# Learning binder design against a Vibrio ferredoxin-type protein

The target is a 2Fe-2S ferredoxin-type domain-containing protein from Vibrio.

Target sequence: MTVELVVNNKTNMVTKGESISDKAHSIEGAEFSCLKGKCGRCLVEVINGELGHLSNSELEFLKLMGLATDGKYRLLCQGIAKSNAVVRKF

Starting minibinder: SKDLKKNKRLVKRIARRRIRRMAKRGWSPKKLKENRLLAIKAVGKENPELAEAAAQVEQEEAQQ

The predicted pose of the binder on its target:
């Protein structure tokens, strides 16, 4: 079963429950680099939906940046495609 | 205005502190350079009273 991940108005179909890092090279509208939650290349703002639990490395990055850790901002590579989500590049 | 100039200096100071903390944790110079603009934007997102100043600082630094 698939869900929609919209990144900067680019619709991507991903398998429900799939780690976004596994499909990073095919996700349109997003940029990725480390895929380990240790850089800001894939930082997005969550407009609608959610991307699962935040990883420990992602939490550390967000705290260092002074950003909220409640899911409003995510490192996309650390997300899980559980339901339809809309994000915008930070 | 005087408030805008003061707020821009504050934005830069906050962002520099964030970047300095990353450097102490061993982040590479490349990562620090890439994340400076993100740190400036983050200040504006999390501090509405600084949003205008942060946007201007980001624009000015992106052109350098």
């Amino acid at each position: 079963m698939t869900v929609e991940l919209v990144v900067n108005n680019k619709t991507n179909m991903v398998t429900k429950g799939e780690s976004i890092s596994d499909k990073a090279h095919s996700i349109e509208g997003a940029e990725f680099s480390c895929l380990k939650g240790k850089c800001g290349r894939c930082l997005v703002e969550v407009i609608n939906g959610e991307l699962g639990h935040l990883s420990n490395s992602e939490l550390e990055f967000l705290k260092l940046m002074g950003l909220a850790t409640d899911g409003k901002y995510r490192l996309l590579c650390q997300g899980i495609a559980k339901s339809n989500a809309v994000v915008r590049k930070f | 205005s005087k408030d805008l100039k003061k707020n821009k200096r504050l934005v830069k100071r906050i962002a520099r502190r964030r970047i300095r903390r990353m450097a102490k944790r061993g982040w590479s110079p490349k990562k620090l350079k890439e994340n400076r603009l993100l740190a400036i934007k983050a200040v504006g997102k999390e501090n509405p009273e600084l949003a205008e100043a942060a946007a201007q600082v980001e624009q000015e630094e992106a052109q350098q």

All structures and binding changes here come from a computer model that assesses predicted interfaces, and none is measured.

## 1. R17→K and K31→E

Problem: What happens with R17→K in the binder's first helix and K31→E in its loop?

Solution: Predicted binding stays about the same. Position 17 has no lasting contact with either side chain, and position 31 only grazes target K38 whichever charge it carries. Both seem too loosely engaged here to matter, and the starting design is kept.

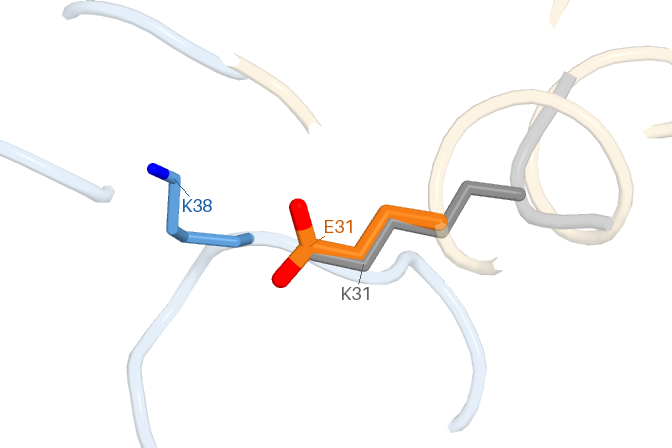
K31→E near target K38, with the old side chain gray, the new one orange and target residues blue. These views use one predicted model apiece and draw its polar contacts as dashes; the text follows the consensus of the predictions, so the two can differ.

## 2. E34→G

Problem: How does the binder fare when E34→G removes a side chain from its second helix?

Solution: Computed binding hardly moves. The salt bridge to target R41 disappears, while binder W27 gains a hydrogen bond to the backbone of target K38. Either the bridge is worth little or small adjustments elsewhere make up for it. The change is not kept.

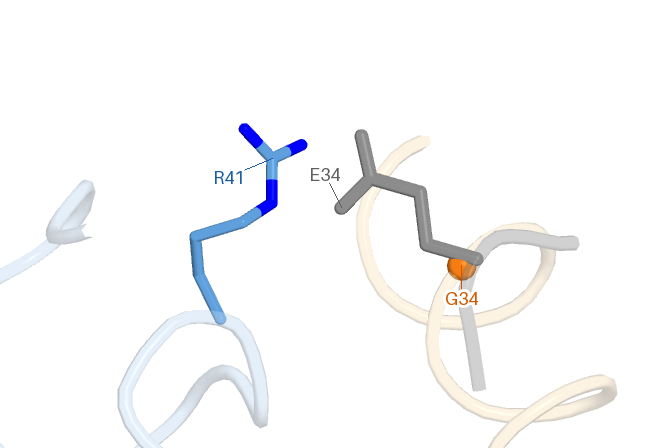
E34→G beside target R41.

## 3. M22→F and A42→I

Problem: What follows from M22→F in the first helix together with A42→I in the second?

Solution: Predicted binding is much weaker, and the model cannot place the mutant reliably. Previously, M22 lay against target L64 and M65, and A42 against target L67. A rigid ring and a branched side chain may be hard to fit there, but the pair does not reveal which is responsible.

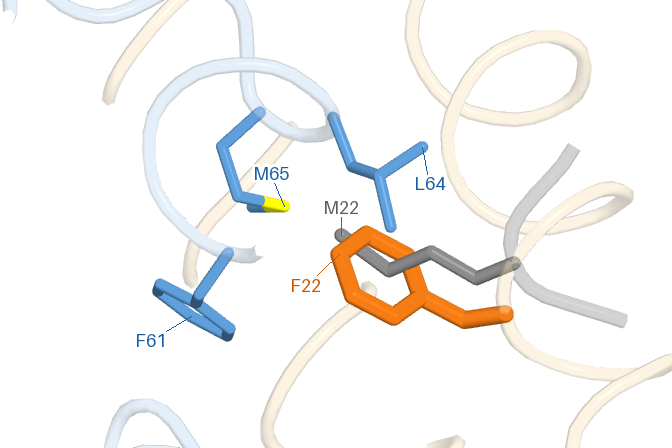
M22→F with target F61, L64 and M65.

## 4. R25→K and N35→Q

Problem: What do R25→K in the first helix and N35→Q in the second do together?

Solution: The modelled interaction gets stronger. N35 rested against target M65, whereas the longer Q35 hydrogen-bonds to the backbone of target C39. Binder R18 also gains a hydrogen bond, to the backbone of target M65. Meanwhile, K25 loses the arginine's salt bridge to target E60 and its contact with L64.

The new backbone bonds may outweigh those losses, though neither change is tested alone. Both are carried forward in the best design so far.

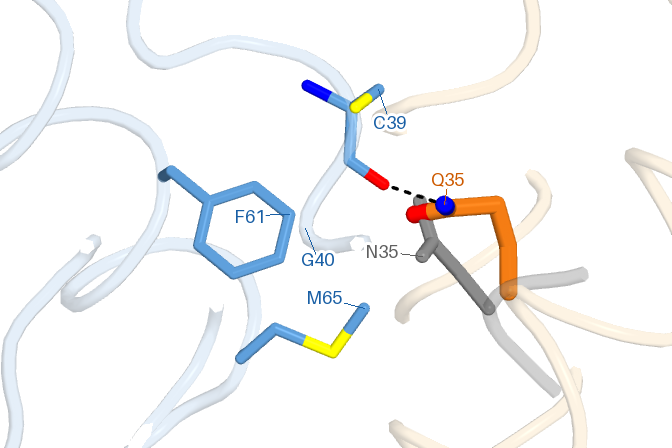
N35→Q with target C39, G40, F61 and M65.

## 5. M22→A and E46→I

Problem: How does the best design so far respond to M22→A in the first helix and E46→I in the second?

Solution: Computed binding goes down sharply. In this design M22 spans target F61, L64 and M65, but alanine reaches only L64. I46 keeps the glutamate's contact with target L67 and adds G66. Lost hydrophobic coverage at 22 is a plausible cause, although I46 may share the blame.

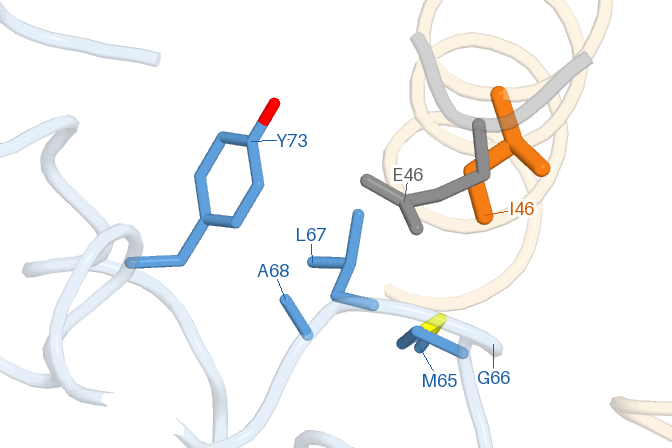
E46→I with target M65, G66, L67, A68 and Y73.

## 6. R18→I and K41→Q

Problem: What is the effect of removing two positive charges, with R18→I in the first helix and K41→Q in the second?

Solution: Predicted binding is essentially unchanged. I18 still touches target M65 but loses the hydrogen bond to its backbone, while binder R21 forms one to the backbone of target L64. Q41, like the lysine, lies against target F90 and bonds to its backbone, suggesting that this contact does not require a charge. Neither change is kept.

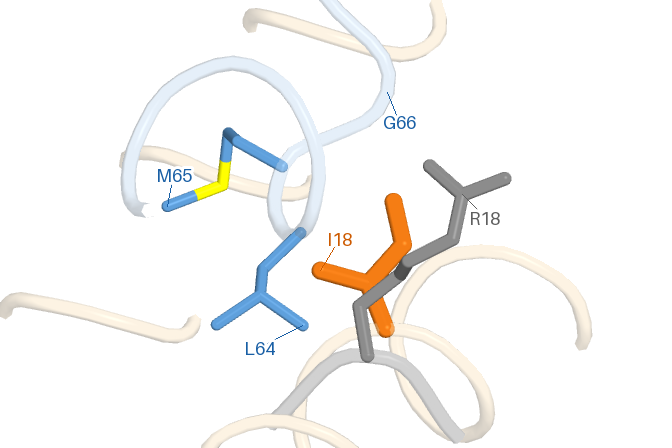
R18→I with target L64, M65 and G66.

## 7. A39→L

Problem: What does the larger hydrophobic side chain of A39→L do in the second helix?

Solution: The modelled interaction gets weaker. Leucine touches target M65, just as alanine did, but binder M22 loses its own contact with M65. Binder K25 and W27 gain contacts, yet these evidently do not compensate. The extra bulk may disturb the way the two helices share M65.

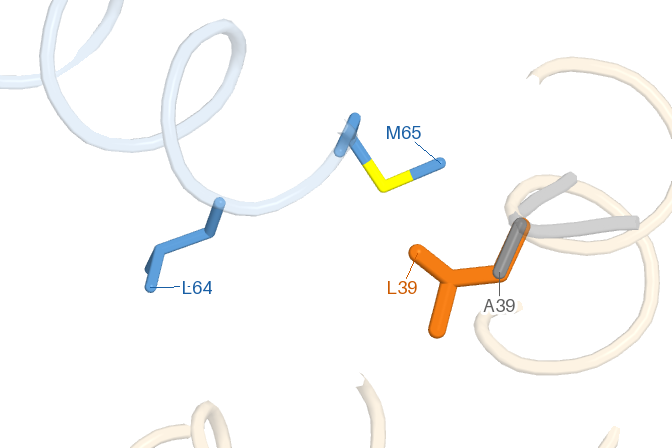
A39→L beside target L64 and M65.

## 8. L38→D

Problem: How does the binder fare with L38→D, which adds a negative charge to the second helix?

Solution: Computed binding drops steeply, and the mutant has no dependable docked position. L38 sat against target G40, M65 and F90, a largely nonpolar surface. Aspartate is shorter and costly to strip of water, which probably makes it a poor fit. Because this change comes alone, it marks position 38 as important.

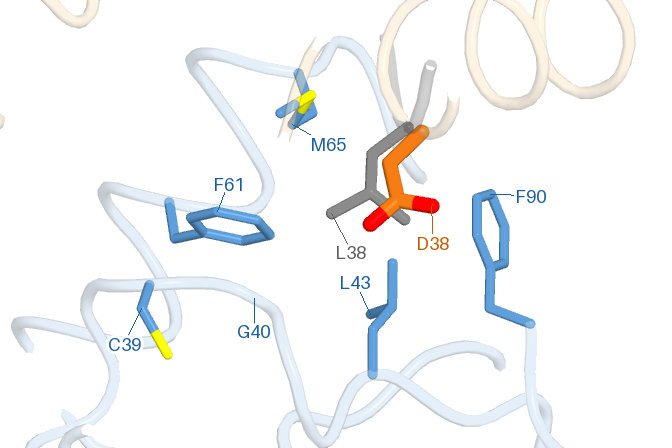
L38→D, with the mutant laid onto the earlier design's pose, among target C39, G40, L43, F61, M65 and F90.

## 9. R18→Y and E34→D

Problem: What results from R18→Y in the first helix paired with E34→D in the second?

Solution: Predicted binding is weaker. Y18 touches target M65 and G66 but lacks the arginine's backbone hydrogen bond. D34 preserves the salt bridge to target R41, while neighbouring binder Q35 loses its bond to target C39. Since mutant 6 tolerated losing the bond at 18, the loss at Q35 may matter more, though it cannot be assigned to either change.

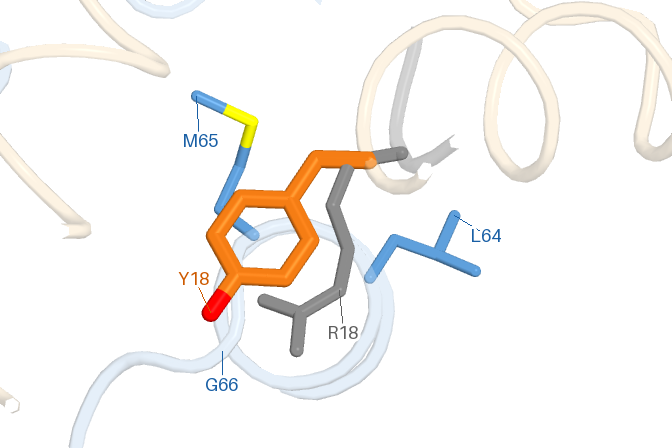
R18→Y with target L64, M65 and G66.

## 10. K41→Y and A42→R

Problem: What happens when K41→Y and A42→R alter adjacent positions in the second helix?

Solution: The modelled interaction gets far weaker, with no trustworthy arrangement of the complex. Before the changes, K41 bonded to the backbone of target F90 and A42 sat against target L67. A long, charged arginine seems ill suited to the alanine's nonpolar spot, but the tyrosine could also contribute.

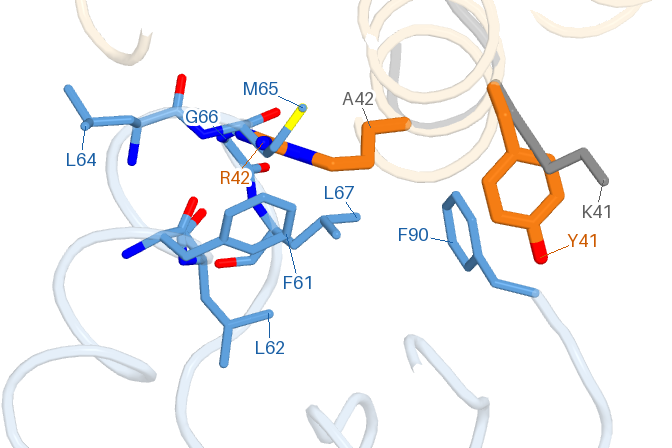
K41→Y and A42→R, with the mutant laid onto the earlier design's pose, near target F61, M65, L67 and F90.

## 11. A42→Y

Problem: What does A42→Y, in the second helix, do on its own?

Solution: Computed binding goes down a long way, and the model is again unsure where the binder sits. Alanine's methyl group lay against target L67, probably with too little room around it for an aromatic ring. Here a change at 42 alone is enough to unsettle the prediction.

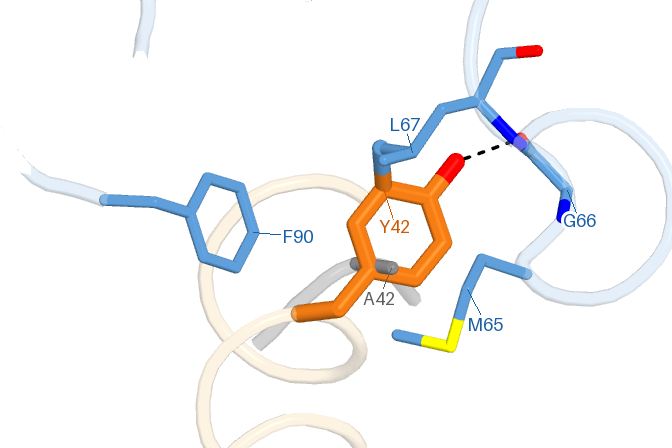
A42→Y with target M65, G66, L67 and F90.

## 12. E46→K

Problem: How does reversing a charge in the second helix with E46→K affect the design?

Solution: Predicted binding weakens. Glutamate lay against target L67, whereas lysine only brushes G66, and binder L38 loses contact with target M65. No salt bridge is broken, so a poorer fit may matter as much as the charge itself.

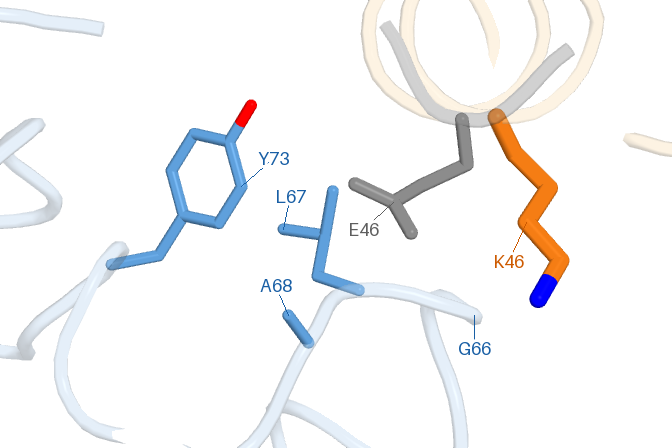
E46→K with target G66, L67, A68 and Y73.

## 13. A42→I and K45→R

Problem: What comes of combining A42→I and K45→R in the second helix?

Solution: Computed binding goes down. I42 reaches target M65 and F90 as well as L67, but binder L38 loses M65. R45 stays against target F90 without the lysine's salt bridge to target E45. Either change could be costly, although crowding at 42 would agree with the other large residues tried there. Touching more of the target need not improve the fit.

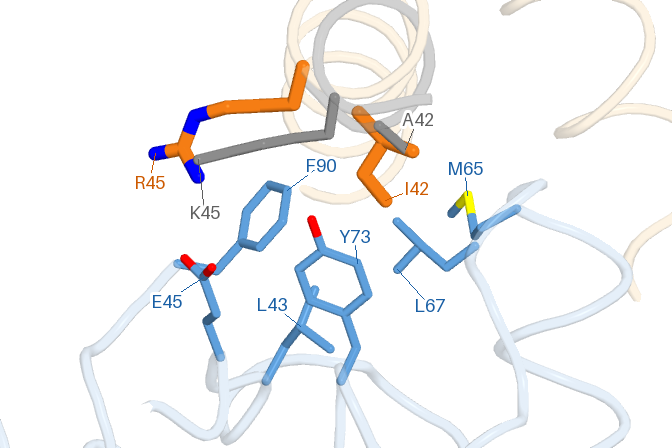
A42→I and K45→R with target L43, E45, M65, L67, Y73 and F90.

## 14. E46→F

Problem: How does the second helix take to an aromatic ring, with E46→F?

Solution: Predicted binding is far weaker. Phenylalanine retains the contact with target L67 and adds Y73, so the contacts do not explain the drop. Isoleucine, lysine and phenylalanine at 46 have all appeared in weaker predictions, which suggests that the glutamate's acidic group is useful.

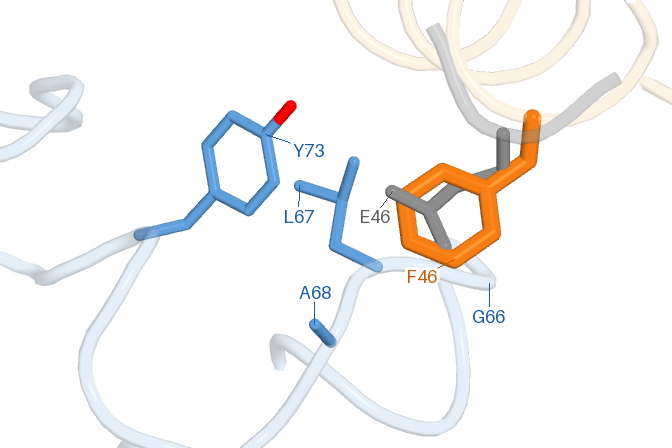
E46→F with target G66, L67, A68 and Y73.

## 15. W27→Y and K41→R

Problem: What is the outcome of W27→Y in the loop with K41→R in the second helix?

Solution: The modelled interaction gets stronger. W27 had no lasting contact in the best design so far, but Y27 lies against target K38 and L64 and hydrogen-bonds to E60. Binder R41 holds target F90 as the lysine did. Nearby, binder K25 gains target L64, and binder K31 touches target C39 and bonds to S33.

Tyrosine offers both a ring and a hydroxyl, which may help seat the loop, though its effect is not isolated. Both changes join the best design so far.

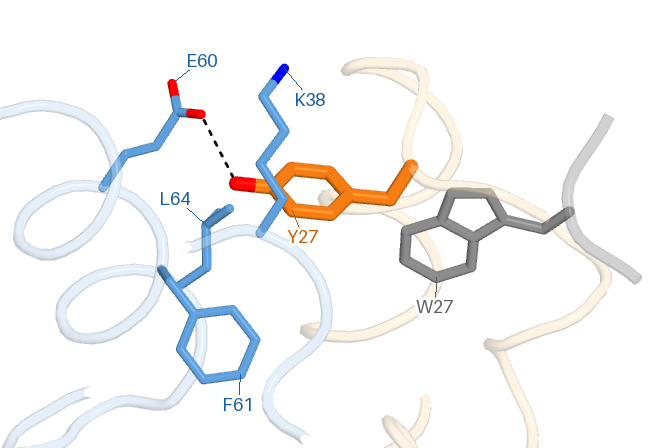
W27→Y, with the old binder laid onto the new pose, beside target K38, E60, F61 and L64.

## 16. M22→N and K31→R

Problem: What happens with M22→N in the first helix and K31→R in the loop?

Solution: Computed binding falls sharply. Short, polar N22 just skims target L64, where methionine covered F61, L64 and M65. R31 keeps target C39 but loses the bond to S33, and binder Y27 loses its bond to target E60. Uncovering the hydrophobic patch is a likely cause, although the two changes cannot be separated.

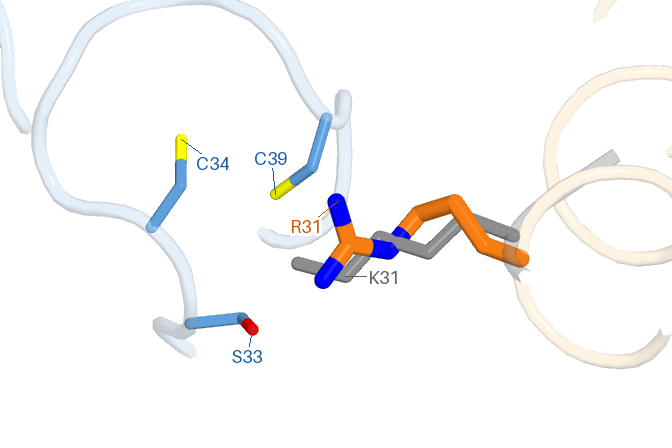
K31→R with target S33, C34 and C39.

## 17. K31→F

Problem: How does the design fare when K31→F puts an aromatic residue in the loop?

Solution: Predicted binding is stronger. Phenylalanine gives up the lysine's hydrogen bond to target S33 and keeps the contact with C39. A broad nonpolar ring may cover the cysteine better than a flexible, charged chain does. This single change is carried into the best design so far.

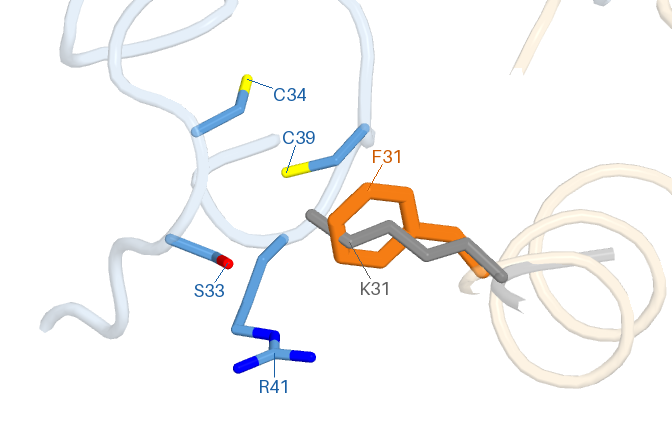
K31→F with target S33, C34, C39 and R41.

## 18. K25→Q and F31→Q

Problem: What do two glutamines do, with K25→Q in the first helix and F31→Q in the loop?

Solution: The modelled interaction gets much weaker. Q25 loses the lysine's contact with target L64, and Q31 scarcely reaches target C39. Between them, binder Y27 loses target E60 and L64, despite gaining a bond to the backbone of K38. The loop appears to lose its seating, though neither change can be blamed alone.

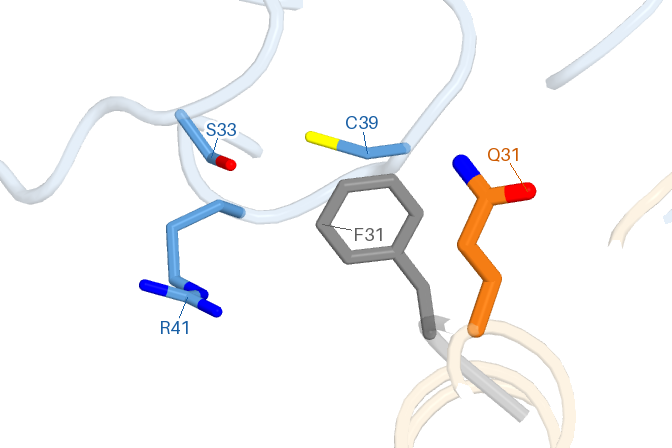
F31→Q with target S33, C39 and R41.

## What the predictions favor

The best design overall is mutant 17, carrying R25→K, W27→Y, K31→F, N35→Q and K41→R. Its predicted binding is far stronger than that of the starting design, and its interface is modelled with confidence.

Final sequence: SKDLKKNKRLVKRIARRRIRRMAKKGYSPKFLKEQRLLAIRAVGKENPELAEAAAQVEQEEAQQ

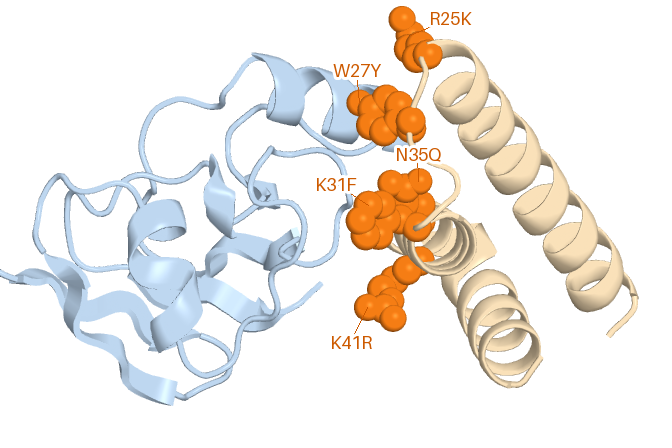
The final complex, with the target pale blue, the binder pale orange and side chains that differ from the start as orange spheres.

The predictions favor a closely fitted hydrophobic core. Binder L38 covers target G40, L43, M65 and F90, and small A42 sits against L67 and F90. Flexible M22 spans target F61, L64 and M65, though it was only ever replaced alongside another change. In the loop, they favor a nonpolar ring at 31 against target C39, and tyrosine at 27 touching K38 and L64 while bonding to E60.

Around this core, the favored design uses long polar side chains. Binder Q35 bonds to the target backbone at K38 and C39, and binder R41 does so at F90. Binder K25 rests against target L64, K45 pairs with target E45, and E46 touches target L67 and bonds to Y73. Binder positions 17, 18 and 34 look more forgiving, since each accepted a replacement with little predicted effect.

The predictions argue against extra bulk at binder positions 39 and 42, an acid at 38, and the loss of glutamate at 46. Less firmly, they also disfavor a short or aromatic residue at 22 and glutamines at 25 and 31 together.